The target is RNA polymerase subunit sigma-70.

Target sequence: MTTEEVKKILKNASEAVRAYRLARDKANNYGEILSGGKGIRYDSDGGTHERKGNPVENAYCVLADYQTEAHELFVKMNEARQTAEKLIASVPDPAQREVLTRRYIIGERWEDIAVCMNFSARRIYQIHGYALKNISLNFTIHL

Starting binder sequence: DNENSLLGDFEHEDLLFFFDAKTKELSVYVEGDDDDTYAIKLTEEDAKFLSKVKTDKDFEKFYKKLKKHYPKEFKKIEKKVKKLKLKKKLKKR

Modelled complex:
């Protein structure tokens, strides 16, 4: 396995985590709007309540659609994470595993990883580079 | 242990390079970039030459050759470097 192939697997997990989090937050935010208010008012629609269907029913259909999307992305995220976590677990060095986990599983920015681990950004890049080389060496042939 | 083994293989300005001789891959990190790293699959000839480079000064000569041999990859990298340099100027104000 090349370091490019290793990065693709890790990035796919990272992108899937980010996509799920966005969809989850969208559904949660819309759900809070609906539970905190008394539903959607129709007066912004020119005062005609029945022309476009039941506004409360339509709003809960939108919420259900957001929740379905979030669920589908959650499943996709779990599949991508399982593959990435297998690669990360192959790395014997704890600092290398932590950098990869923070970056690709949790979804932290490079600057935030450096702060959390008390390293410079350059040091984090070096640890990351060595981690990719270690995974590449451990998986020289595709599984 | 060996602190020099933790610095990566080569540096050039805002770029940090890691070379894997087995895969012939040159990984490129752009300082300050939160996006992905860049990878360049080297030809057999370029990989053999880079395996013999020992100093950053020798790598600088090879870097000019890299830009000529891998123009698409380095165009992406240079675009990112330019974008990040502009971002740093705005923050320093």
């Amino acid at each position: 396995m090349t370091t490019e192939e290793v990065k693709k697997i890790l990035k796919n997990a990272s992108e899937a985590v980010r996509a799920y989090r966005l969809a989850r937050d969208k559904a949660n935010n819309y759900g809070e709007i609906l539970s905190g208010g008394k539903g959607i008012r129709y007066d912004s629609d020119g005062g005609t309540h029945e022309r476009k269907g039941n506004p409360v029913e339509n709003a809960y259909c939108v919420l259900a659609d957001y929740q379905t999307e979030a669920h589908e992305l959650f499943v996709k995220m779990n599949e991508a994470r399982q593959t990435a976590e297998k690669l990360i677990a192959s790395v014997p060095d704890p600092a290398q595993r932590e950098v990869l986990t923070r970056r690709y599983i949790i979804g932290e920015r490079w600057e935030d990883i450096a702060v959390c681990m008390n390293f410079s950004a350059r040091r984090i890049y070096q640890i990351h580079g060595y981690a990719l080389k270690n995974i590449s060496l451990n998986f020289t042939i595709h599984l | 242990d060996n602190e020099n083994s933790l610095l990566g293989d080569f540096e050039h300005e805002d770029l940090l390079f890691f070379f894997d001789a087995k895969t012939k891959e040159l990984s490129v990190y752009v300082e300050g970039d939160d996006d992905d790293t860049y990878a360049i699959k080297l030809t057999e000839e370029d990989a053999k030459f880079l395996s013999k480079v020992k100093t950053d000064k020798d790598f600088e000569k090879f870097y000019k050759k890299l830009k000529k041999h891998y123009p698409k990859e380095f165009k992406k990298i240079e675009k990112k470097v330019k974008k990040l340099k502009l971002k740093k100027k705005l923050k320093k104000r």

Every structure and binding outcome here comes from computation, not from experiment.

## Step 1: S27L/A39I

Binder S27 and A39 sit on the third and fourth strands. The starting design has no reliable placement on the target, so neither has known contacts. Does S27L/A39I weaken the predicted hold?

Result: No, the predicted hold becomes far firmer, and this design becomes the template. L27 rests against target G129, and I39 against target T3 and K7. Larger nonpolar side chains probably help seat the strands on these helices, though either edit could be responsible.

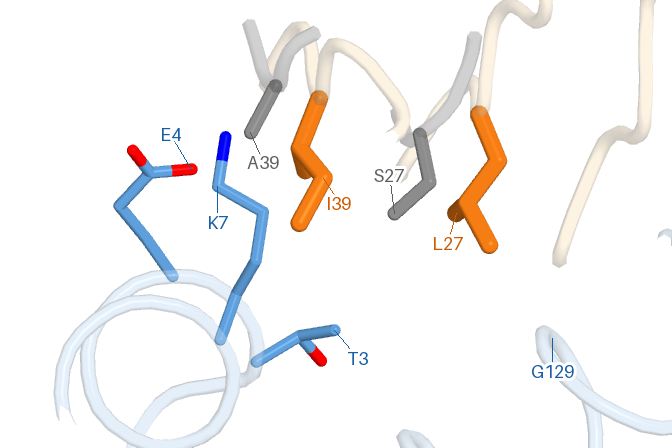
S27L/A39I beside target T3, E4, K7 and G129, with old side chains gray, new ones orange and target residues blue. These views use one predicted model apiece and draw its polar contacts as dashes; the discussion ignores those that don't recur across predictions.

## Step 2: L16A/E25D

Binder L16, on the second strand, lies against target R122 and Y125. Binder E25, on the third, hydrogen-bonds to target T3 and forms a salt bridge with K133. Would L16A/E25D be expected to raise or lower binding relative to the template?

Result: Lower it, most likely, so the template stays. D25 keeps both interactions, while A16 only grazes target Y125. The lost leucine packing is the likelier cause.

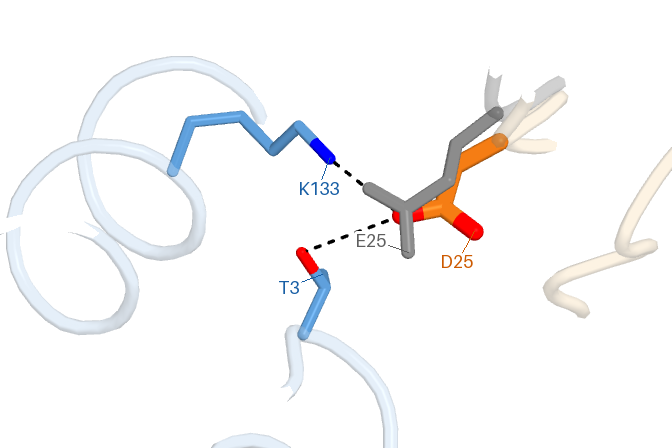
E25D with target T3 and K133.

## Step 3: F18A/D20E

On the binder's second strand, F18 presses against target Y125 and Q126, and D20 pairs with target K133. Can you order F18A/D20E without risking predicted binding?

Result: No, binding likely drops sharply, and the pair is discarded. A18 makes no lasting contact, and E20 touches target K133 without the salt bridge. The binder shifts, and its T23 and E25 lose their bonds to that lysine. Both the missing ring and the longer acid may contribute.

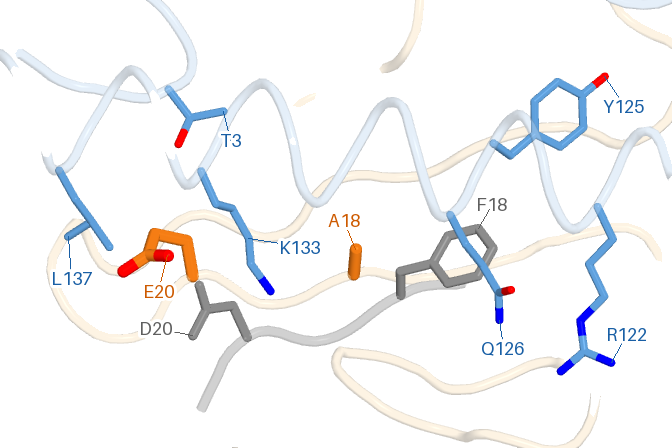
F18A/D20E near target R122, Y125, Q126 and K133.

## Step 4: E25D/L27Q

Binder E25 bonds to target T3 and K133, while nearby binder L27 covers target G129. Is E25D/L27Q a predicted upgrade?

Result: No, more of a sidegrade in the model, so the template stands. Q27 still covers target G129 and adds a hydrogen bond to its backbone. D25 keeps target T3 but this time loses the K133 salt bridge. Gain and loss may cancel, and position 27 appears to tolerate a flexible polar side chain.

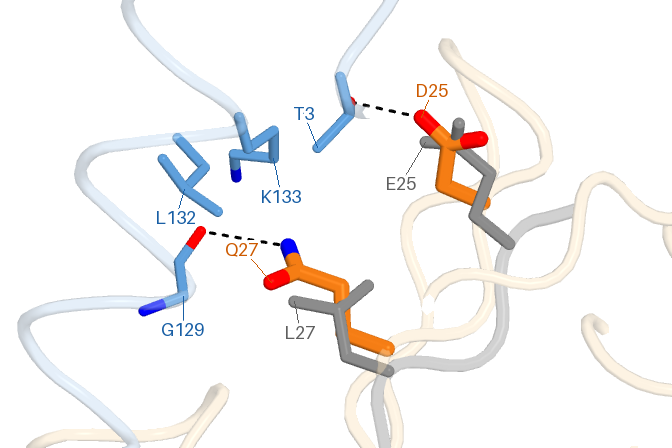
E25D/L27Q with target T3, G129, L132 and K133.

## Step 5: L16R/G32Q

Binder L16 leans on target R122 and Y125, and binder G32, in a loop, just brushes Y125. Does L16R/G32Q loosen the predicted grip?

Result: Yes, the predicted grip loosens, and neither edit is kept. R16 still meets target Y125 but brings a positive charge close to R122, while Q32 only skims target E111 and Y125. Repulsion is a plausible cause, although losing glycine's flexibility could also matter.

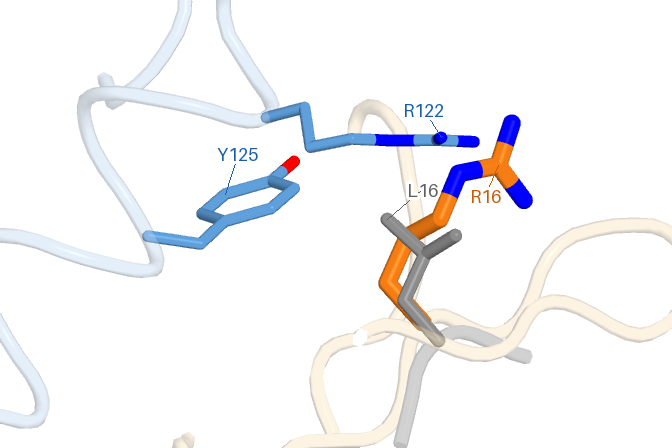
L16R beside target R122 and Y125.

## Step 6: E11Q/D34S

Binder E11, on the first strand, forms a salt bridge with target R122. Binder loop residue D34 forms another with target R103, bonds to it through the backbone, and contacts R109 and W110. Should E11Q/D34S raise or lower predicted binding?

Result: Lower it, most likely, so the template is unchanged. Q11 offers target R122 a neutral hydrogen bond, and S34 retains only the backbone bond to R103. Neutral side chains probably suit these arginines less well than acids do.

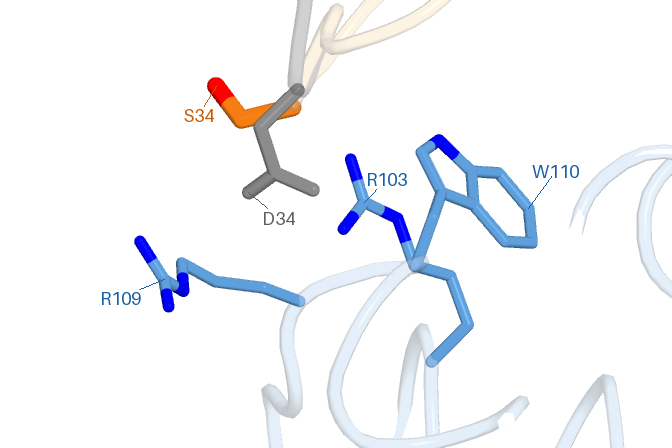
D34S with target R103, R109 and W110.

## Step 7: Y29Q/D35M

Binder Y29, on the third strand, nestles against target Y125 and H128, hydrogen-bonding to the former's backbone and to the histidine. Binder loop residue D35 makes a backbone bond to target W110. Is Y29Q/D35M safe to order, going by predicted binding?

Result: No, binding likely drops, and the pair is set aside. Q29 keeps only the bond to target Y125, M35 settles against target W110 and Y125, and the binder moves. The new methionine contacts may not make up for the missing ring.

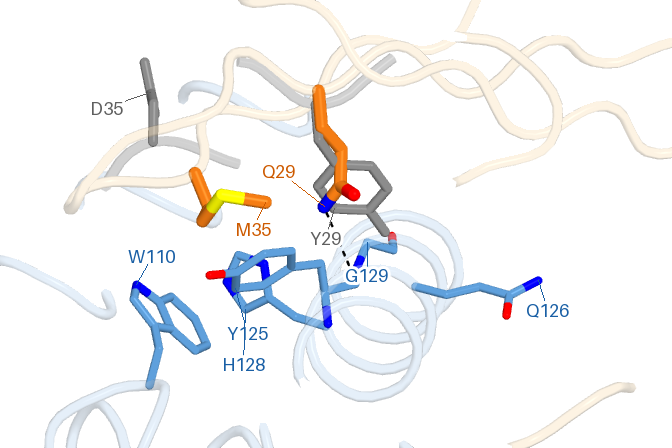
Y29Q/D35M superimposed near target W110, Y125 and H128.

## Step 8: E11F/D36T

Binder E11 pairs with target R122. Binder loop residue D36 pairs with target R103, hydrogen-bonds to Y104 and touches K11. Does the model see E11F/D36T as an upgrade?

Result: No, a large predicted downgrade, which is rejected. The binder can no longer be placed reliably, so there are no new contacts to read. Removing acids from both arginine sites may be too much, but their shares cannot be separated.

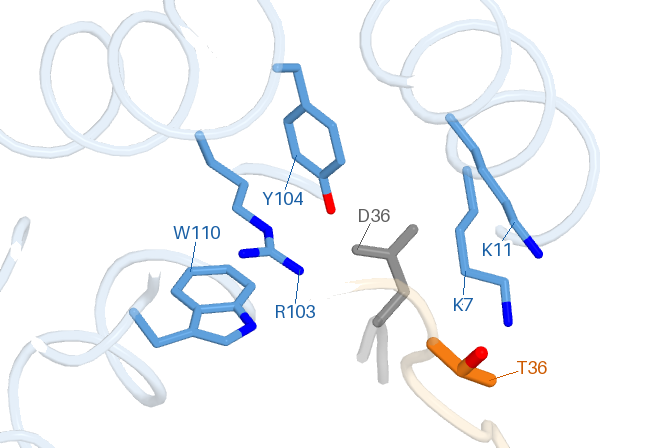
D36T near target K11, R103 and Y104.

## Step 9: D9S/D34E

Binder D9, on the first strand, only grazes target R122. Binder D34 engages target R103, R109 and W110. Does D9S/D34E reduce the predicted hold?

Result: No, the predicted hold is about the same, and the template remains. S9 hydrogen-bonds to target R122. E34 keeps the contacts with target R103 and R109 but loses the bond to W110's backbone. Together with step 6, this suggests that charge matters more than exact length at position 34.

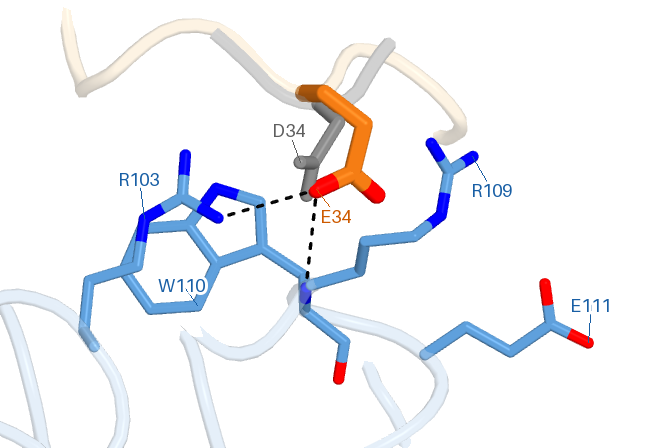
D34E with target R103, R109 and W110.

## Step 10: D9Q

This edit changes only binder D9, with its faint contact to target R122. Would D9Q be expected to raise or lower binding?

Result: Raise it, most likely, and D9Q joins the template. Q9 hydrogen-bonds to target Q126. Glutamine's greater length probably lets it reach a partner that neither aspartate nor serine engages.

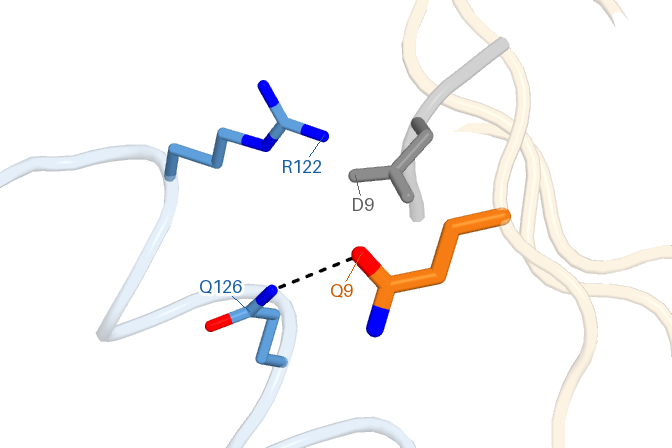
D9Q superimposed beside target R122 and Q126.

## Step 11: E3R

Binder E3 lies in the loop at the start of the chain and has no lasting target contact. Can you order E3R without expecting to lose binding?

Result: Yes, binding should hold steady, but with no gain the edit is not kept. R3 merely brushes target Y130 and N134, so its charge probably matters little. Binder Q9 also loses its bond to target Q126, a caution against leaning too hard on that bond to explain step 10.

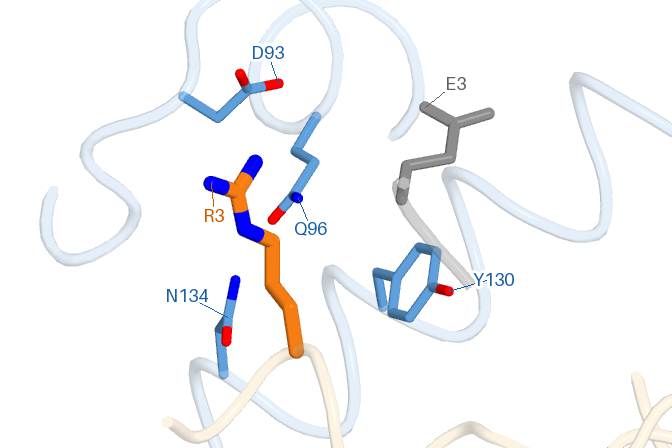
E3R superimposed near target Y130 and N134.

## Step 12: I39F

Binder I39 fits against target T3, E4 and K7, at the start of the target chain. Is I39F a predicted upgrade?

Result: No, a large downgrade in the model, so I39 stays. F39 keeps those contacts and even reaches target L132. However, binder D35 loses its bond to target W110, and binder D36 lets go of target R103 and Y104. The bulky ring probably displaces the neighboring acidic loop.

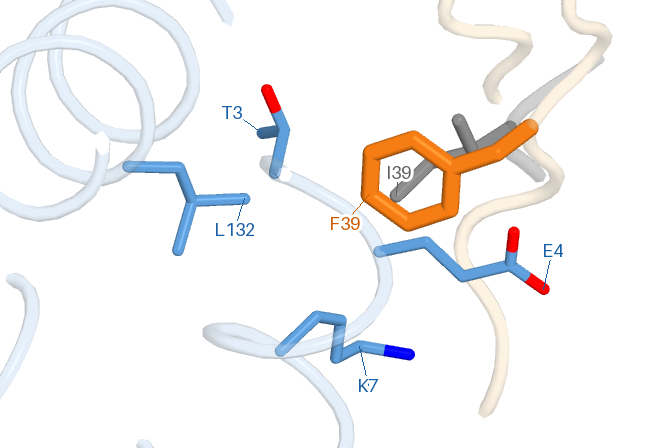
I39F with target T3, E4, K7 and L132.

## Step 13: E11L/E31N

Binder E11 holds its salt bridge to target R122, while binder loop residue E31 hardly meets target Y125. Does E11L/E31N weaken the modelled hold?

Result: Yes, the modelled hold is much weaker, and both edits are dropped. N31 is as peripheral as before, but L11 scarcely reaches target R122. Binder D36 also trades target R103 and Y104 for K11. The lost charge pair at position 11 is the leading suspect, though it is not tested alone.

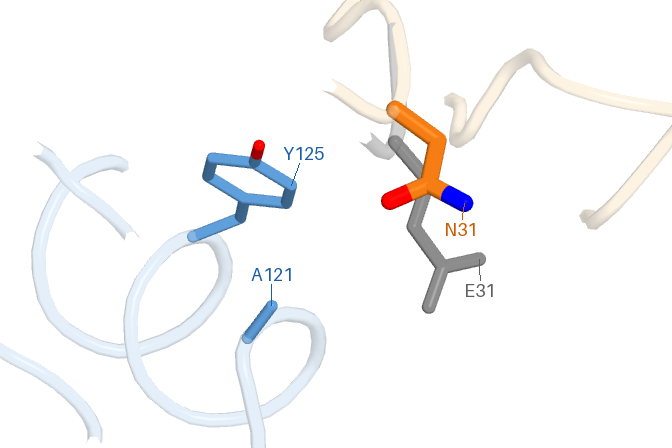
E31N near target A121 and Y125.

## Step 14: E25M/D34A

Binder E25 bonds to target T3 and K133. In the current template, binder D34 forms salt bridges with both target R103 and R109. Is E25M/D34A expected to raise or lower binding?

Result: Lower it greatly, most likely, so the template stays. No dependable placement remains. Neither methionine nor alanine can pair with a positive charge, so the binder probably loses anchors in separate places at once.

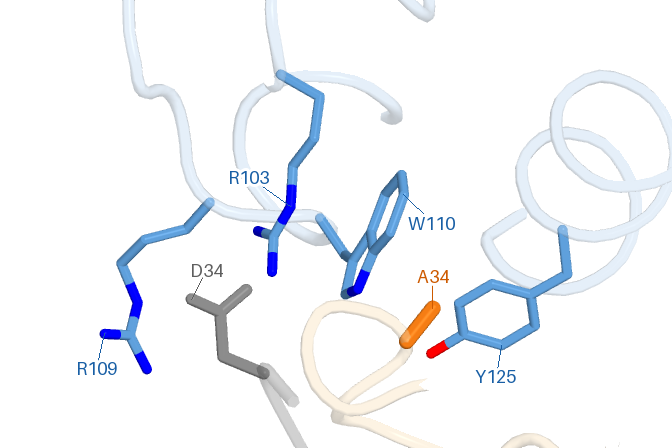
D34A, overlaid on the template's pose, near target R103, R109 and W110.

## Step 15: Y29A

Binder Y29 lies against target Y125 and H128, and here hydrogen-bonds to H128 and the backbone of G129. Can you order Y29A without risking predicted binding?

Result: No, binding likely falls steeply, and Y29 is retained. This edit alone leaves the binder without a reliable placement. Tyrosine's ring and hydroxyl appear to form a central anchor, consistent with the decline in step 7, which includes Y29Q.

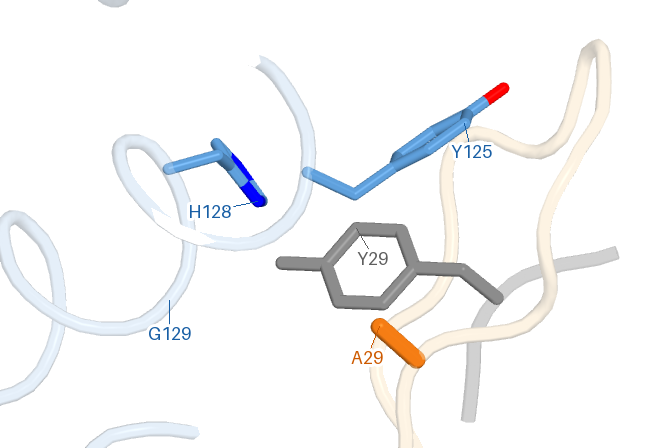
Y29A with target Y125, H128 and G129.

## Step 16: E3D/E11D

Binder E3 has no stable target partner, and binder E11 pairs with target R122. Both edits shorten an acid. Is E3D/E11D a predicted upgrade?

Result: No, a predicted downgrade, and it is not adopted. D3 skims target N134 and L137, and D11 keeps the salt bridge. These contacts do not explain the decline, though the shorter reach at position 11 may give poorer geometry.

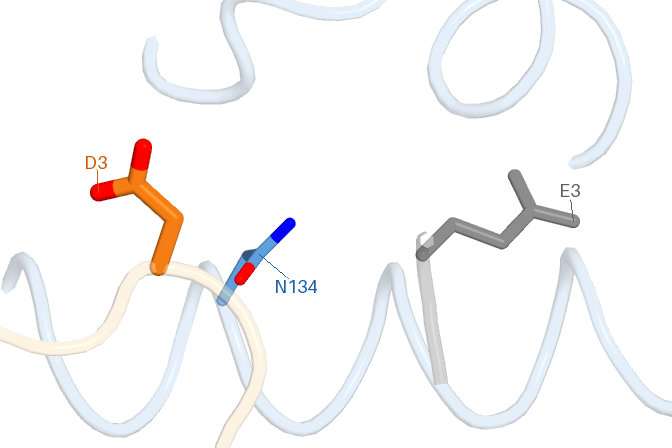
E3D superimposed near target N134.

## Step 17: D1S/T37P

Binder D1 has no lasting target contact. Binder T37, in the loop before the fourth strand, makes a backbone hydrogen bond to target K7. Does D1S/T37P reduce the predicted hold?

Result: No, the predicted hold becomes firmer, and both edits enter the template. P37 keeps that bond and lies against target H128, while binder L7 gains contact with target Y130 and K133. Proline may stiffen the loop in a useful shape. S1 still has no steady partner, but an indirect contribution cannot be excluded.

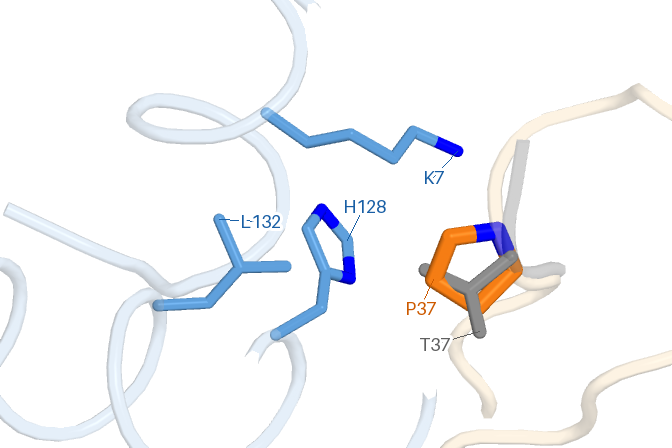
T37P with target K7, H128 and L132.

## Step 18: L27H

In this template, binder L27 only lightly touches target T3, G129, L132 and K133. Would L27H be expected to raise or lower binding?

Result: Lower it greatly, most likely, so L27 stays. H27 also makes only light contacts, but binder L7, T23 and E25 all lose their interactions with target K133. Since flexible glutamine appears tolerated in step 4, histidine's rigid ring is a likelier problem than polarity alone.

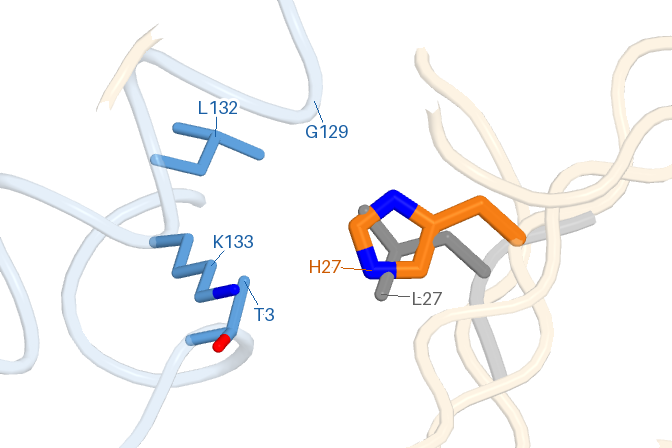
L27H with target T3, G129, L132 and K133.

## What this target wants

The best design is the template from step 17, carrying D1S/D9Q/S27L/T37P/A39I. It is predicted to bind far better than the start, with a confidently modelled interface.

Final binder sequence: SNENSLLGQFEHEDLLFFFDAKTKELLVYVEGDDDDPYIIKLTEEDAKFLSKVKTDKDFEKFYKKLKKHYPKEFKKIEKKVKKLKLKKKLKKR

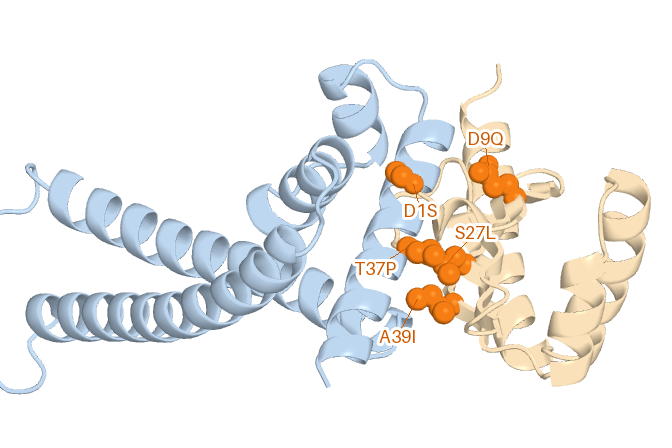
The final complex, with the target pale blue, the binder pale orange and side chains that differ from the start as orange spheres.

The predictions favor aromatic and nonpolar side chains along the target helix running through R122 to K133. Binder Y29 is the clearest anchor, supplying packing and hydrogen bonds around target Y125, H128 and G129. Binder L7, L16 and F18 cover more of that helix, and a glutamine at binder position 9 reaches target Q126.

Around this core, they favor acids facing the target's positive charges: binder E11 at target R122, binder D20 and E25 at target K133, and binder D34 and D36 at target R103, with D34 also reaching R109. Glutamate appears acceptable at position 34, but the best designs keep the original lengths at 11 and 20.

They also favor medium-sized aliphatic side chains at binder positions 27 and 39, and proline at 37, though these gains all come from paired edits. The changes to avoid, by these predictions, are trimming the aromatic anchors or L16, neutralizing the paired acids, placing a positive charge beside target R122, and putting an aromatic ring at binder position 27 or 39, where it can cost contacts elsewhere.